Biochemist: How does a small helical protein grip a beta sheet where greasy side chains sit among serines and charged residues? That is the problem on this face of holo-[acyl-carrier-protein] synthase from Mycoplasmatota.

The target sequence is: MVGIDLVKVSRFNNKTDEFVKKILSDYEQKIFKEVHPDKKPLFLARAWALKEAIFKADNSQADFSKIVVYKKDNKWCSNGFELSISHEGSLLIAIAIKKGKNEC

The starting minibinder is: NNDDDADDDRRRAAAAGGGESSRSRLIRMFADELIAAAKALENDPGIDEDEFEREVQRKMNRSARRIQRRLAN

Modelled complex:
């Protein structure tokens, strides 16, 4: 299954702590606290787009606070998924492919 | 050390030296194609926000089907 989502980064300006707790895992919230204020909207937009793409690829992934996305070797990762992001100006696109059980 | 400034997948290919899987290359190609198409729509003065969202949704749905078919082969 494949999921794709596009967001405008500016839609994530001025989000409440309550919103953040609903979409970020505990791991991501620790990182988010140290993100520069000017970069916080991008951080949220990226997390949202990745998790929307993941949900579209696998509808069991409905609780975004339980999804962990992280960067390793300059690549965005989440267990069980192959991910890609493209970001230009105000636009960000995420694509997720669900890995099969035999693909690891 | 949280260096998030280099999260553009296009720059990753230039630096990596060829370790990327063919599936990763496939979805990166489609992501780059989609962002370019969305930017062109955003710059079109004849398109309002509702039409932008509809056109982008159509393109995303088409791309997802194209990726799925490529993976089935």
């Amino acid at each position: 299954m494949v999921g794709i989502d596009l967001v405008k980064v500016s839609r994530f300006n001025n989000k409440t702590d309550e919103f953040v707790k609903k979409i970020l895992s505990d791991y991501e919230q620790k990182i988010f606290k140290e993100v520069h204020p000017d970069k916080k909207p991008l951080f949220l937009a990226r997390a949202w787009a990745l998790k929307e793409a993941i949900f579209k690829a696998d509808n069991s992934q409905a609780d975004f606070s339980k999804i962990v996305v992280y960067k390793k070797d300059n690549k965005w990762c989440s267990n069980g998924f192959e991910l890609s992001i493209s970001h230009e100006g105000s636009l960000l696109i995420a694509i997720a492919i669900k890995k099969g059980k035999n693909e690891c | 050390n949280n260096d998030d400034d280099a999260d553009d997948d296009r720059r990753r290919a230039a630096a990596a030296g060829g370790g990327e899987s063919s599936r990763s290359r496939l979805i990166r190609m489609f992501a780059d194609e989609l962002i370019a198409a969305a930017k062109a729509l955003e710059n079109d003065p004849g398109i309002d926000e509702d039409e932008f969202e509809r056109e982008v949704q159509r393109k995303m749905n088409r791309s997802a089907r194209r990726i799925q078919r490529r993976l089935a082969n």

Structural biologist: The binder's second and third helices lie across the target's strands, covering Val2, Ile4, Leu6, Leu91, Ile93, Ile95 and Ile97, while its first helix and following loop offer mostly charged contacts. Every structure and every effect on binding here is a computed judgment, with nothing measured.

Biochemist: In the first trial, what's the likely effect of Ile27Arg on the binder?

Structural biologist: Likely a loss in binding. Ile27, on the second helix, packs against the target's Glu82, Leu83, Ser84, Ile95 and Ile97. Arginine adds a salt bridge to Glu82 and a hydrogen bond to Ser84 but loses Leu83. I infer that these polar bonds don't make up for a compact, branched hydrocarbon beside the target's isoleucines.

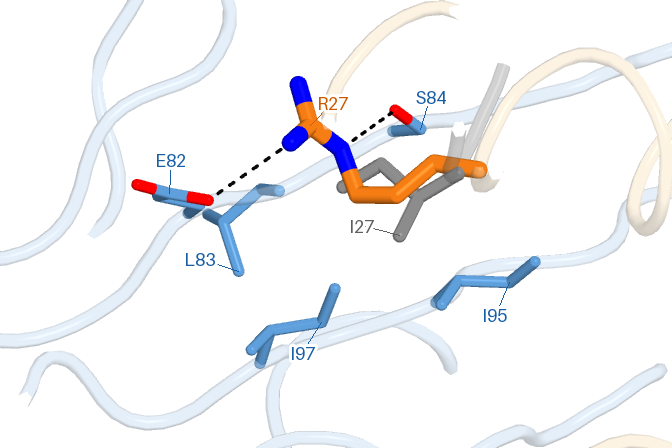
Ile27Arg beside target Glu82, Leu83, Ser84, Ile95 and Ile97, with the old side chain gray, the new one orange and target residues blue. Here and below, any dashes link polar atoms that lie close in one sampled model; the text goes by what most predictions agree on, which may be fewer bonds.

Biochemist: Is Arg23Ala harmful or helpful to the complex?

Structural biologist: Helpful, by prediction, and it becomes the best design so far. Arg23, on the second helix, lies against the target's Ile97 and pairs with Glu103; alanine only grazes Ile97. Meanwhile binder Ser24 settles against target Glu82, and binder Glu49 pairs with target Lys8. Removing a long, flexible side chain may let the helices seat better.

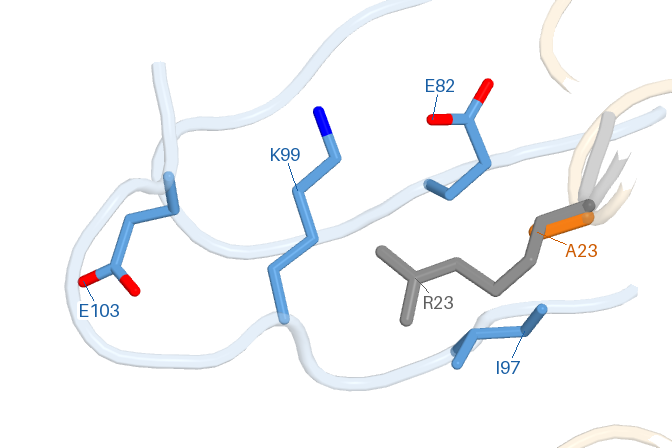
Arg23Ala with target Glu82, Ile97, Lys99 and Glu103.

Biochemist: What does Arg12Ser/Asp32Asn do to affinity?

Structural biologist: It raises the predicted affinity, so both edits join Ala23 in the best design so far. Arg12, in the loop, has no stable contact by this stage, and serine just brushes the target's Asn74 and Lys75. On the second helix, Asp32 hydrogen-bonds to target Ser86, which asparagine only skims. These contacts don't explain the gain, and neither edit can take the credit alone.

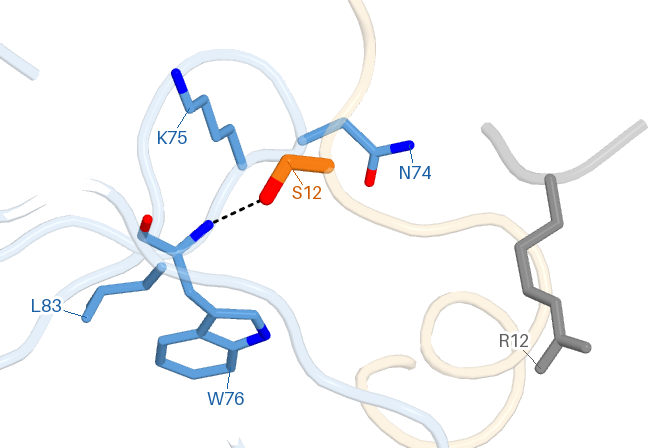
Arg12Ser near target Asn74, Lys75, Trp76 and Leu83, with the old binder laid onto the new pose.

Biochemist: True or false: Ile35Val strengthens binding.

Structural biologist: False; predicted binding is essentially unchanged, so Ile35 stays. From the second helix it rests on the target's Ser86, Leu91, Leu92 and Ile93. Valine gives up Leu92, keeps the rest and picks up His87 and Glu88. A slightly smaller branched hydrocarbon seems to serve equally well.

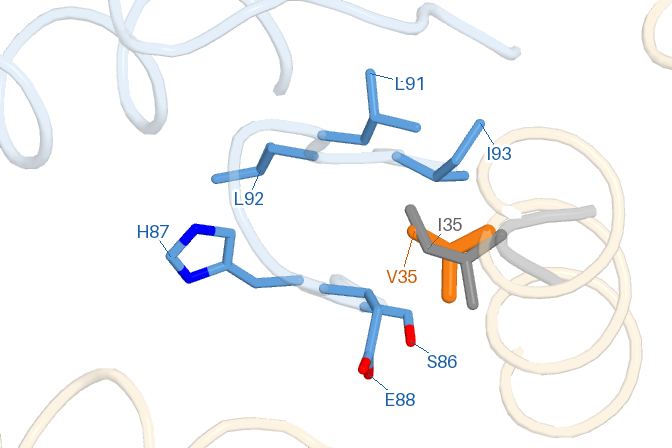
Ile35Val among target Ser86, His87, Glu88, Leu91, Leu92 and Ile93.

Biochemist: Is it true that Met60Phe would leave binding unaffected?

Structural biologist: No, predicted binding drops sharply. Met60, on the third helix, covers the target's Ile4, Asp5 and Leu6. Phenylalanine also reaches Ile93, but binder Leu34 loses Ile93, and binder Phe52 loses Lys8 and Leu91. The rigid ring probably displaces neighbors that flexible methionine accommodates.

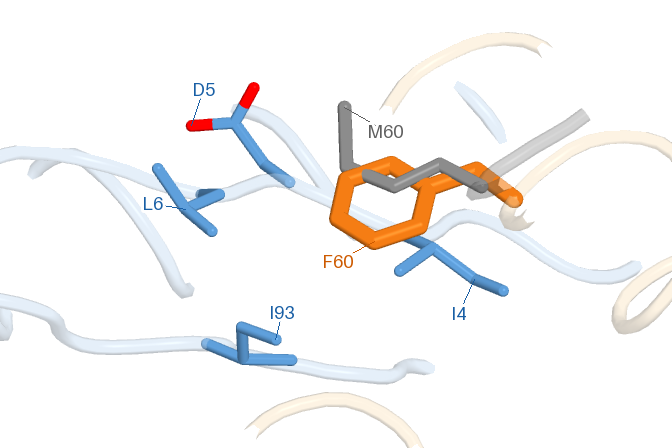
Met60Phe against target Ile4, Asp5, Leu6 and Ile93.

Biochemist: What's the likely effect of Arg10Glu/Arg28Ala?

Structural biologist: Likely no real change, and neither is kept. Arg10, on the first helix, now has no lasting contact, and glutamate merely brushes the target's Ser86 and His87. Position 28, on the second helix, grazes target Ser84 with either side chain. Neither arginine appears to hold much.

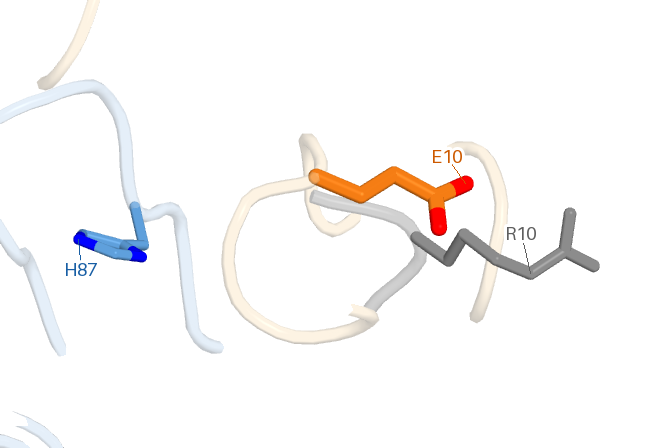
Arg10Glu near target His87, with the old binder laid onto the new pose.

Biochemist: Does Ile67Asp harm or help the complex?

Structural biologist: It is predicted to be very harmful. Ile67, on the third helix, packs against the target's Val2 and Ile95. With aspartate, the binder can't be placed reliably, so there are no new contacts to read. Burying a carboxylate against hydrocarbon would strip away its water without supplying a partner, a plausible cause.

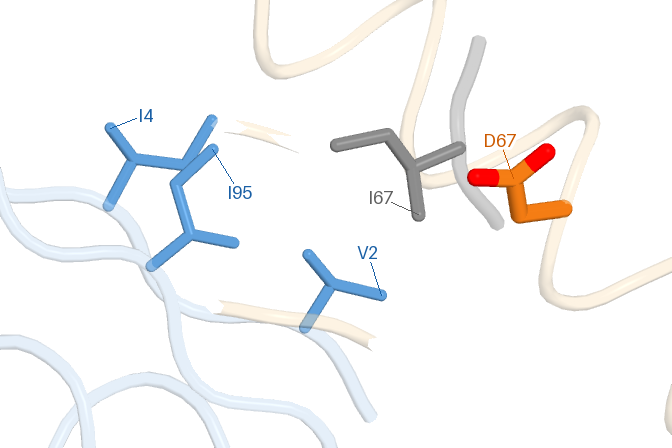
Ile67Asp near target Val2, Ile4 and Ile95, with the variant laid onto the earlier design's pose.

Biochemist: What does Ala6Asp/Glu20Ala do to affinity?

Structural biologist: It lowers the computed affinity. Neither position 6 in the first helix nor position 20 in the loop holds the target, before or after. Binder Asp3 even gains a salt bridge to target Lys39, so the contacts leave this loss unexplained.

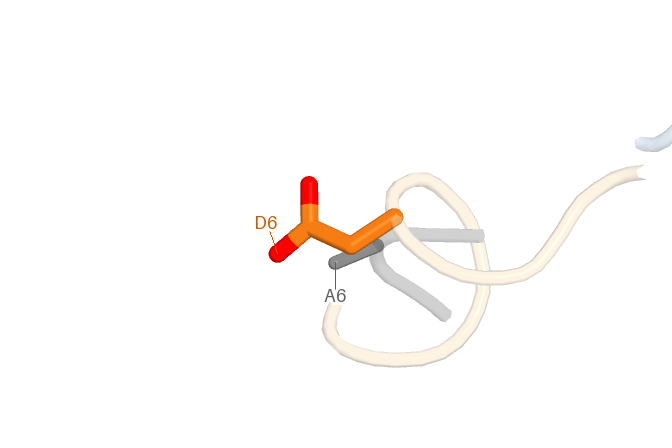
Ala6Asp, with no target residue close enough to draw.

Biochemist: True or false: Ala13Gly/Ile27Met strengthens binding.

Structural biologist: False; modelled binding gets weaker. The loop's Ala13 brushes target Asn74, and glycine doesn't. Met27 reaches the same residues as isoleucine, but along that helix Ser24, Ala31 and Ile35 lose their packing against the target's Glu82, Ile95 and Leu92, respectively. As with arginine, a longer side chain may fit poorly at 27, though glycine could also contribute by loosening the loop.

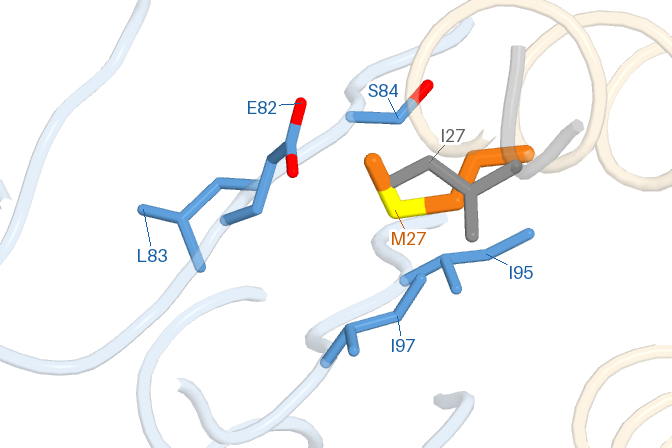
Ile27Met with target Glu82, Leu83, Ser84, Ile95 and Ile97.

Biochemist: Would Asp5Lys/Ala64Ser leave binding unaffected?

Structural biologist: Yes, essentially unaffected in the prediction, and the pair isn't carried forward. Position 5, on the first helix, has no regular partner with either charge. Ala64, on the third helix, packs on the target's Ile4, while serine lightly touches Val2 and Ile4. Serine is probably small enough to be tolerated.

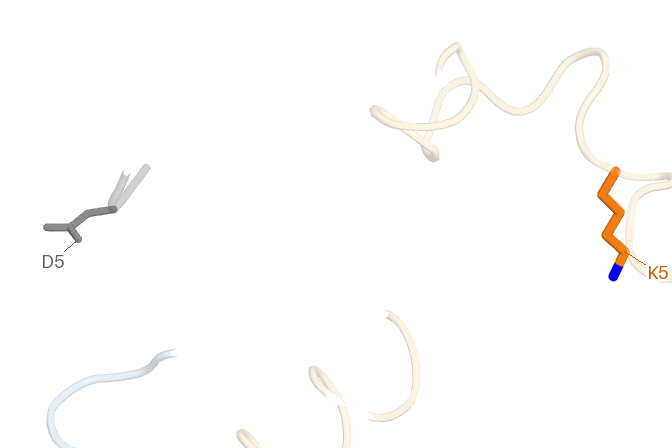
Asp5Lys, with the old binder laid onto the new pose and no target residue close enough to draw.

Biochemist: What's the likely effect of Asp4Asn/Arg11Lys?

Structural biologist: Likely no real change, so both are set aside. Position 4, on the first helix, stays free of the target either way. The loop's Arg11 skims target Ile85 and Ser86, and lysine lets go of them. Such faint contact apparently contributes little.

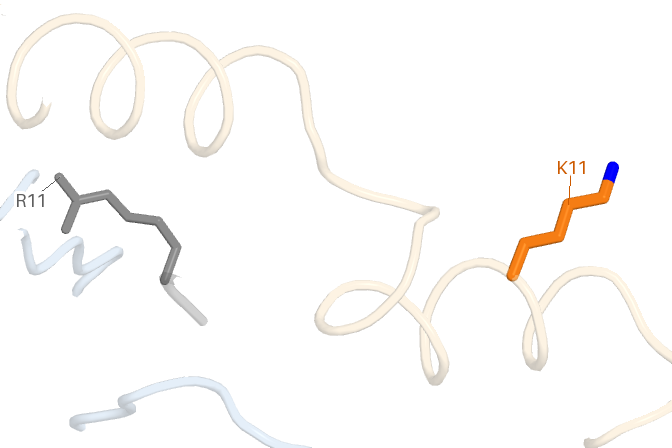
Arg11Lys, with the old binder laid onto the new pose and no target residue within drawing range.

Biochemist: Is Arg28Ala on its own harmful or helpful?

Structural biologist: Neither; it is predicted to be roughly neutral, and Arg28 stays. Both side chains only graze the target's Ser84, and a new salt bridge between binder Glu20 and target Lys75 brings no evident benefit. This agrees with the earlier paired trial: the long side chain seems dispensable.

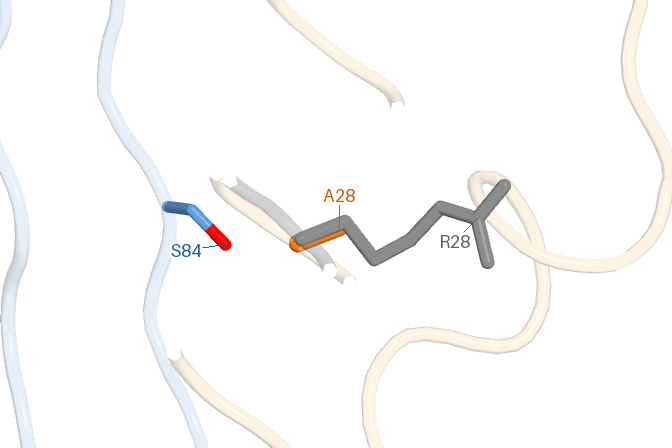
Arg28Ala beside target Ser84.

Biochemist: What does Met29Leu do to affinity?

Structural biologist: Nothing meaningful; predicted affinity holds steady, and Met29 remains. Although it belongs to the second helix, neither it nor leucine engages the target, so swapping one hydrophobic side chain for another plausibly matters little. Binder Ser12 gains a hydrogen bond to the backbone of target Ile85, without apparent reward.

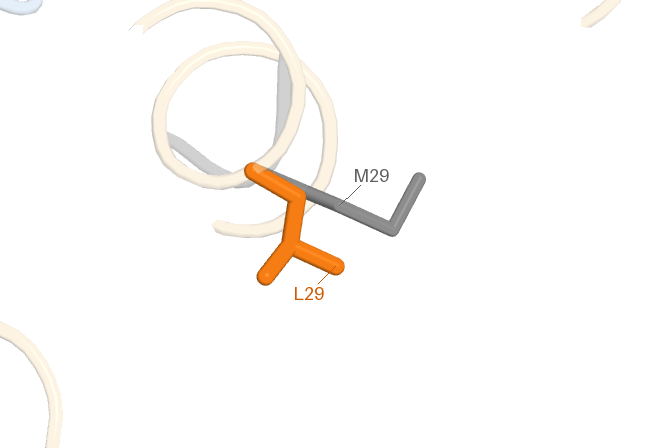
Met29Leu, with no target residue near enough to show.

Biochemist: True or false: Ala13Arg strengthens binding.

Structural biologist: False; computed binding is essentially unchanged, and the edit isn't kept. Alanine's light touch on the target's Asn74 disappears, and arginine finds no partner. That suggests the touch is unimportant and this loop position has room for bulk.

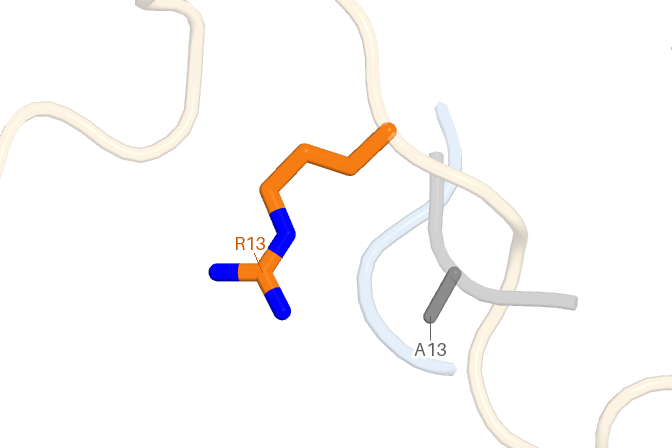
Ala13Arg, with the old binder laid onto the new pose and no target residue close enough to draw.

Biochemist: Is it true that Ala13Tyr/Ala31Phe would leave binding unaffected?

Structural biologist: No, predicted binding falls a long way. Tyr13, like arginine there, stays clear of the target. Ala31, on the second helix, sits against target Ile95, and phenylalanine spreads onto Ser84, Ile85, Ser86 and Ile93 as well. But the binder shifts: its Ser24 and Ile27 stop packing on target Glu82, and Ile27 loses Leu83. I suspect the ring at 31 wedges the helix out of place, though that edit isn't tested alone.

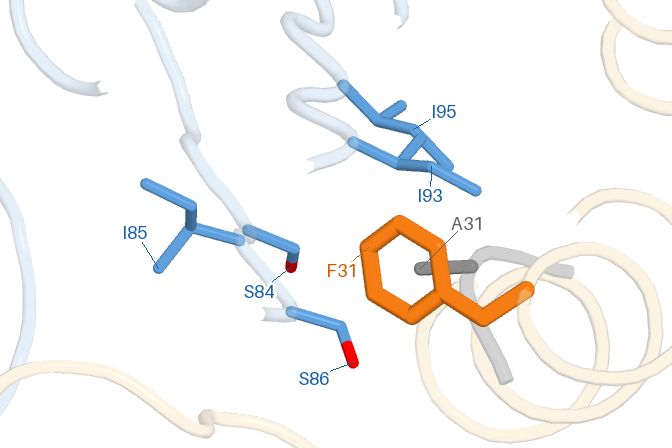
Ala31Phe against target Ser84, Ile85, Ser86, Ile93 and Ile95.

Biochemist: What's the likely effect of Asn32Asp/Ala64His?

Structural biologist: Likely a large loss in binding. The restored Asp32 loses asparagine's slight contact with target Ser86. His64 trades alanine's packing on target Ile4 for packing and a backbone hydrogen bond at Val2. The binder moves, pulling its Ile27 off the target's Glu82 and Leu83. Since earlier designs accommodate Asp32, and Ser64 is tolerated, histidine's bulk is the likelier cause, although the reversal may contribute.

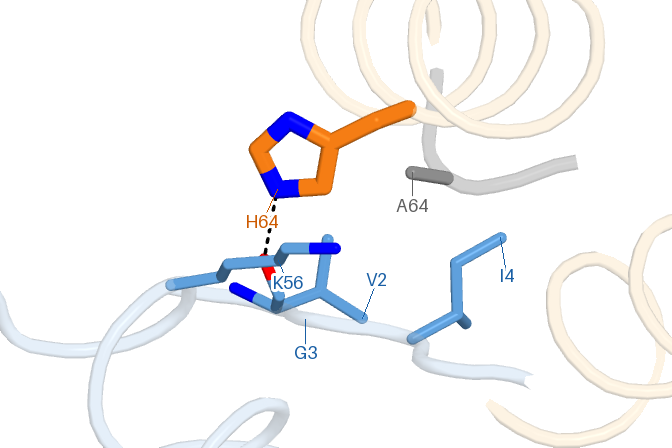
Ala64His with target Val2, Gly3, Ile4 and Lys56.

Biochemist: Is Asp8Phe/Ile35Pro harmful or helpful?

Structural biologist: Severely harmful, by prediction. Asp8, on the first helix, has no consistent contact, whereas Ile35 covers the target's Ser86 and Leu91 through Ile93. The variant has no trustworthy bound arrangement. Proline lacks the backbone NH that a helix needs, so it may distort this central helix where valine doesn't, but I can't exclude an effect of Phe8.

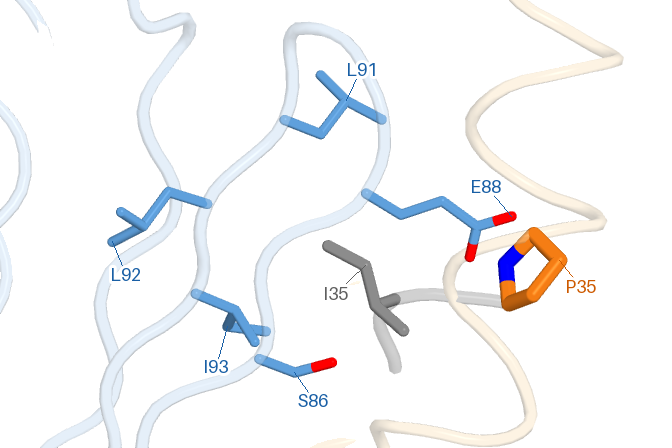
Ile35Pro near target Ser86, Glu88, Leu91, Leu92 and Ile93, with the variant laid onto the earlier design's pose.

Biochemist: What does Asp9Thr/Ser63Phe do to affinity?

Structural biologist: It greatly lowers the predicted affinity. Asp9, on the first helix, brushes target His87, and threonine doesn't. On the third helix, serine and phenylalanine at 63 both just graze target Ile4. Binder Ser21 and Ser24 gain hydrogen bonds to target Glu82, but Ser24 loses its packing there and binder Phe52 leaves target Leu91. The ring may disturb the seating, but these contacts don't establish which edit is responsible.

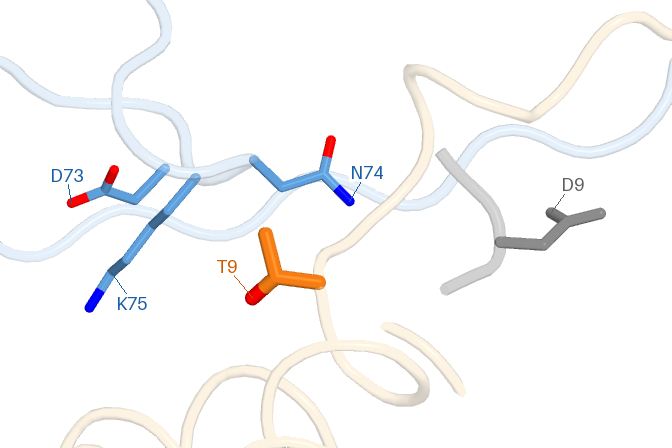
Asp9Thr near target Asp73, Asn74 and Lys75, with the old binder laid onto the new pose.

Biochemist: Which design comes out best overall?

Structural biologist: The one carrying Arg12Ser/Arg23Ala/Asp32Asn. Its interface is confidently modelled, and its predicted binding is far better than the starting design's.

Its sequence is: NNDDDADDDRRSAAAAGGGESSASRLIRMFANELIAAAKALENDPGIDEDEFEREVQRKMNRSARRIQRRLAN

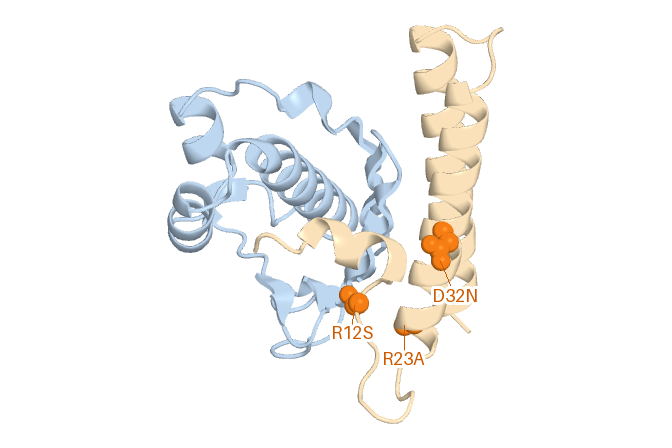
The final complex, with the target pale blue, the binder pale orange and the side chains that differ from the start as orange spheres.

Biochemist: So what does this target want from a binder?

Structural biologist: The predictions favor a close hydrophobic fit from the second and third helices. On the second, Ile27, Ala31, Leu34 and Ile35 cover the target's Ile93, Ile95, Ile97 and their neighbors. On the third, Phe52, Val56, Met60, Ala64, Ile67 and Leu71 extend that cover over Val2, Ile4 and Leu6. Around the rim, binder Ser24, Glu42 and Glu49 make polar bonds to the target's Glu82, Ser90 and Lys8, respectively, though no edit tests them.

The favored side chains are branched hydrocarbons at 27, 35 and 67, flexible methionine at 60, and small residues at 23, 31 and 64, with Ser12 and Asn32 supported only as a pair. The predictions argue against charge at 27 or 67 and a ring at 60 and, from paired edits, against rings at 31, 63 or 64 and proline at 35. An added salt bridge or wider contact is not expected to help if it unseats the surrounding packing.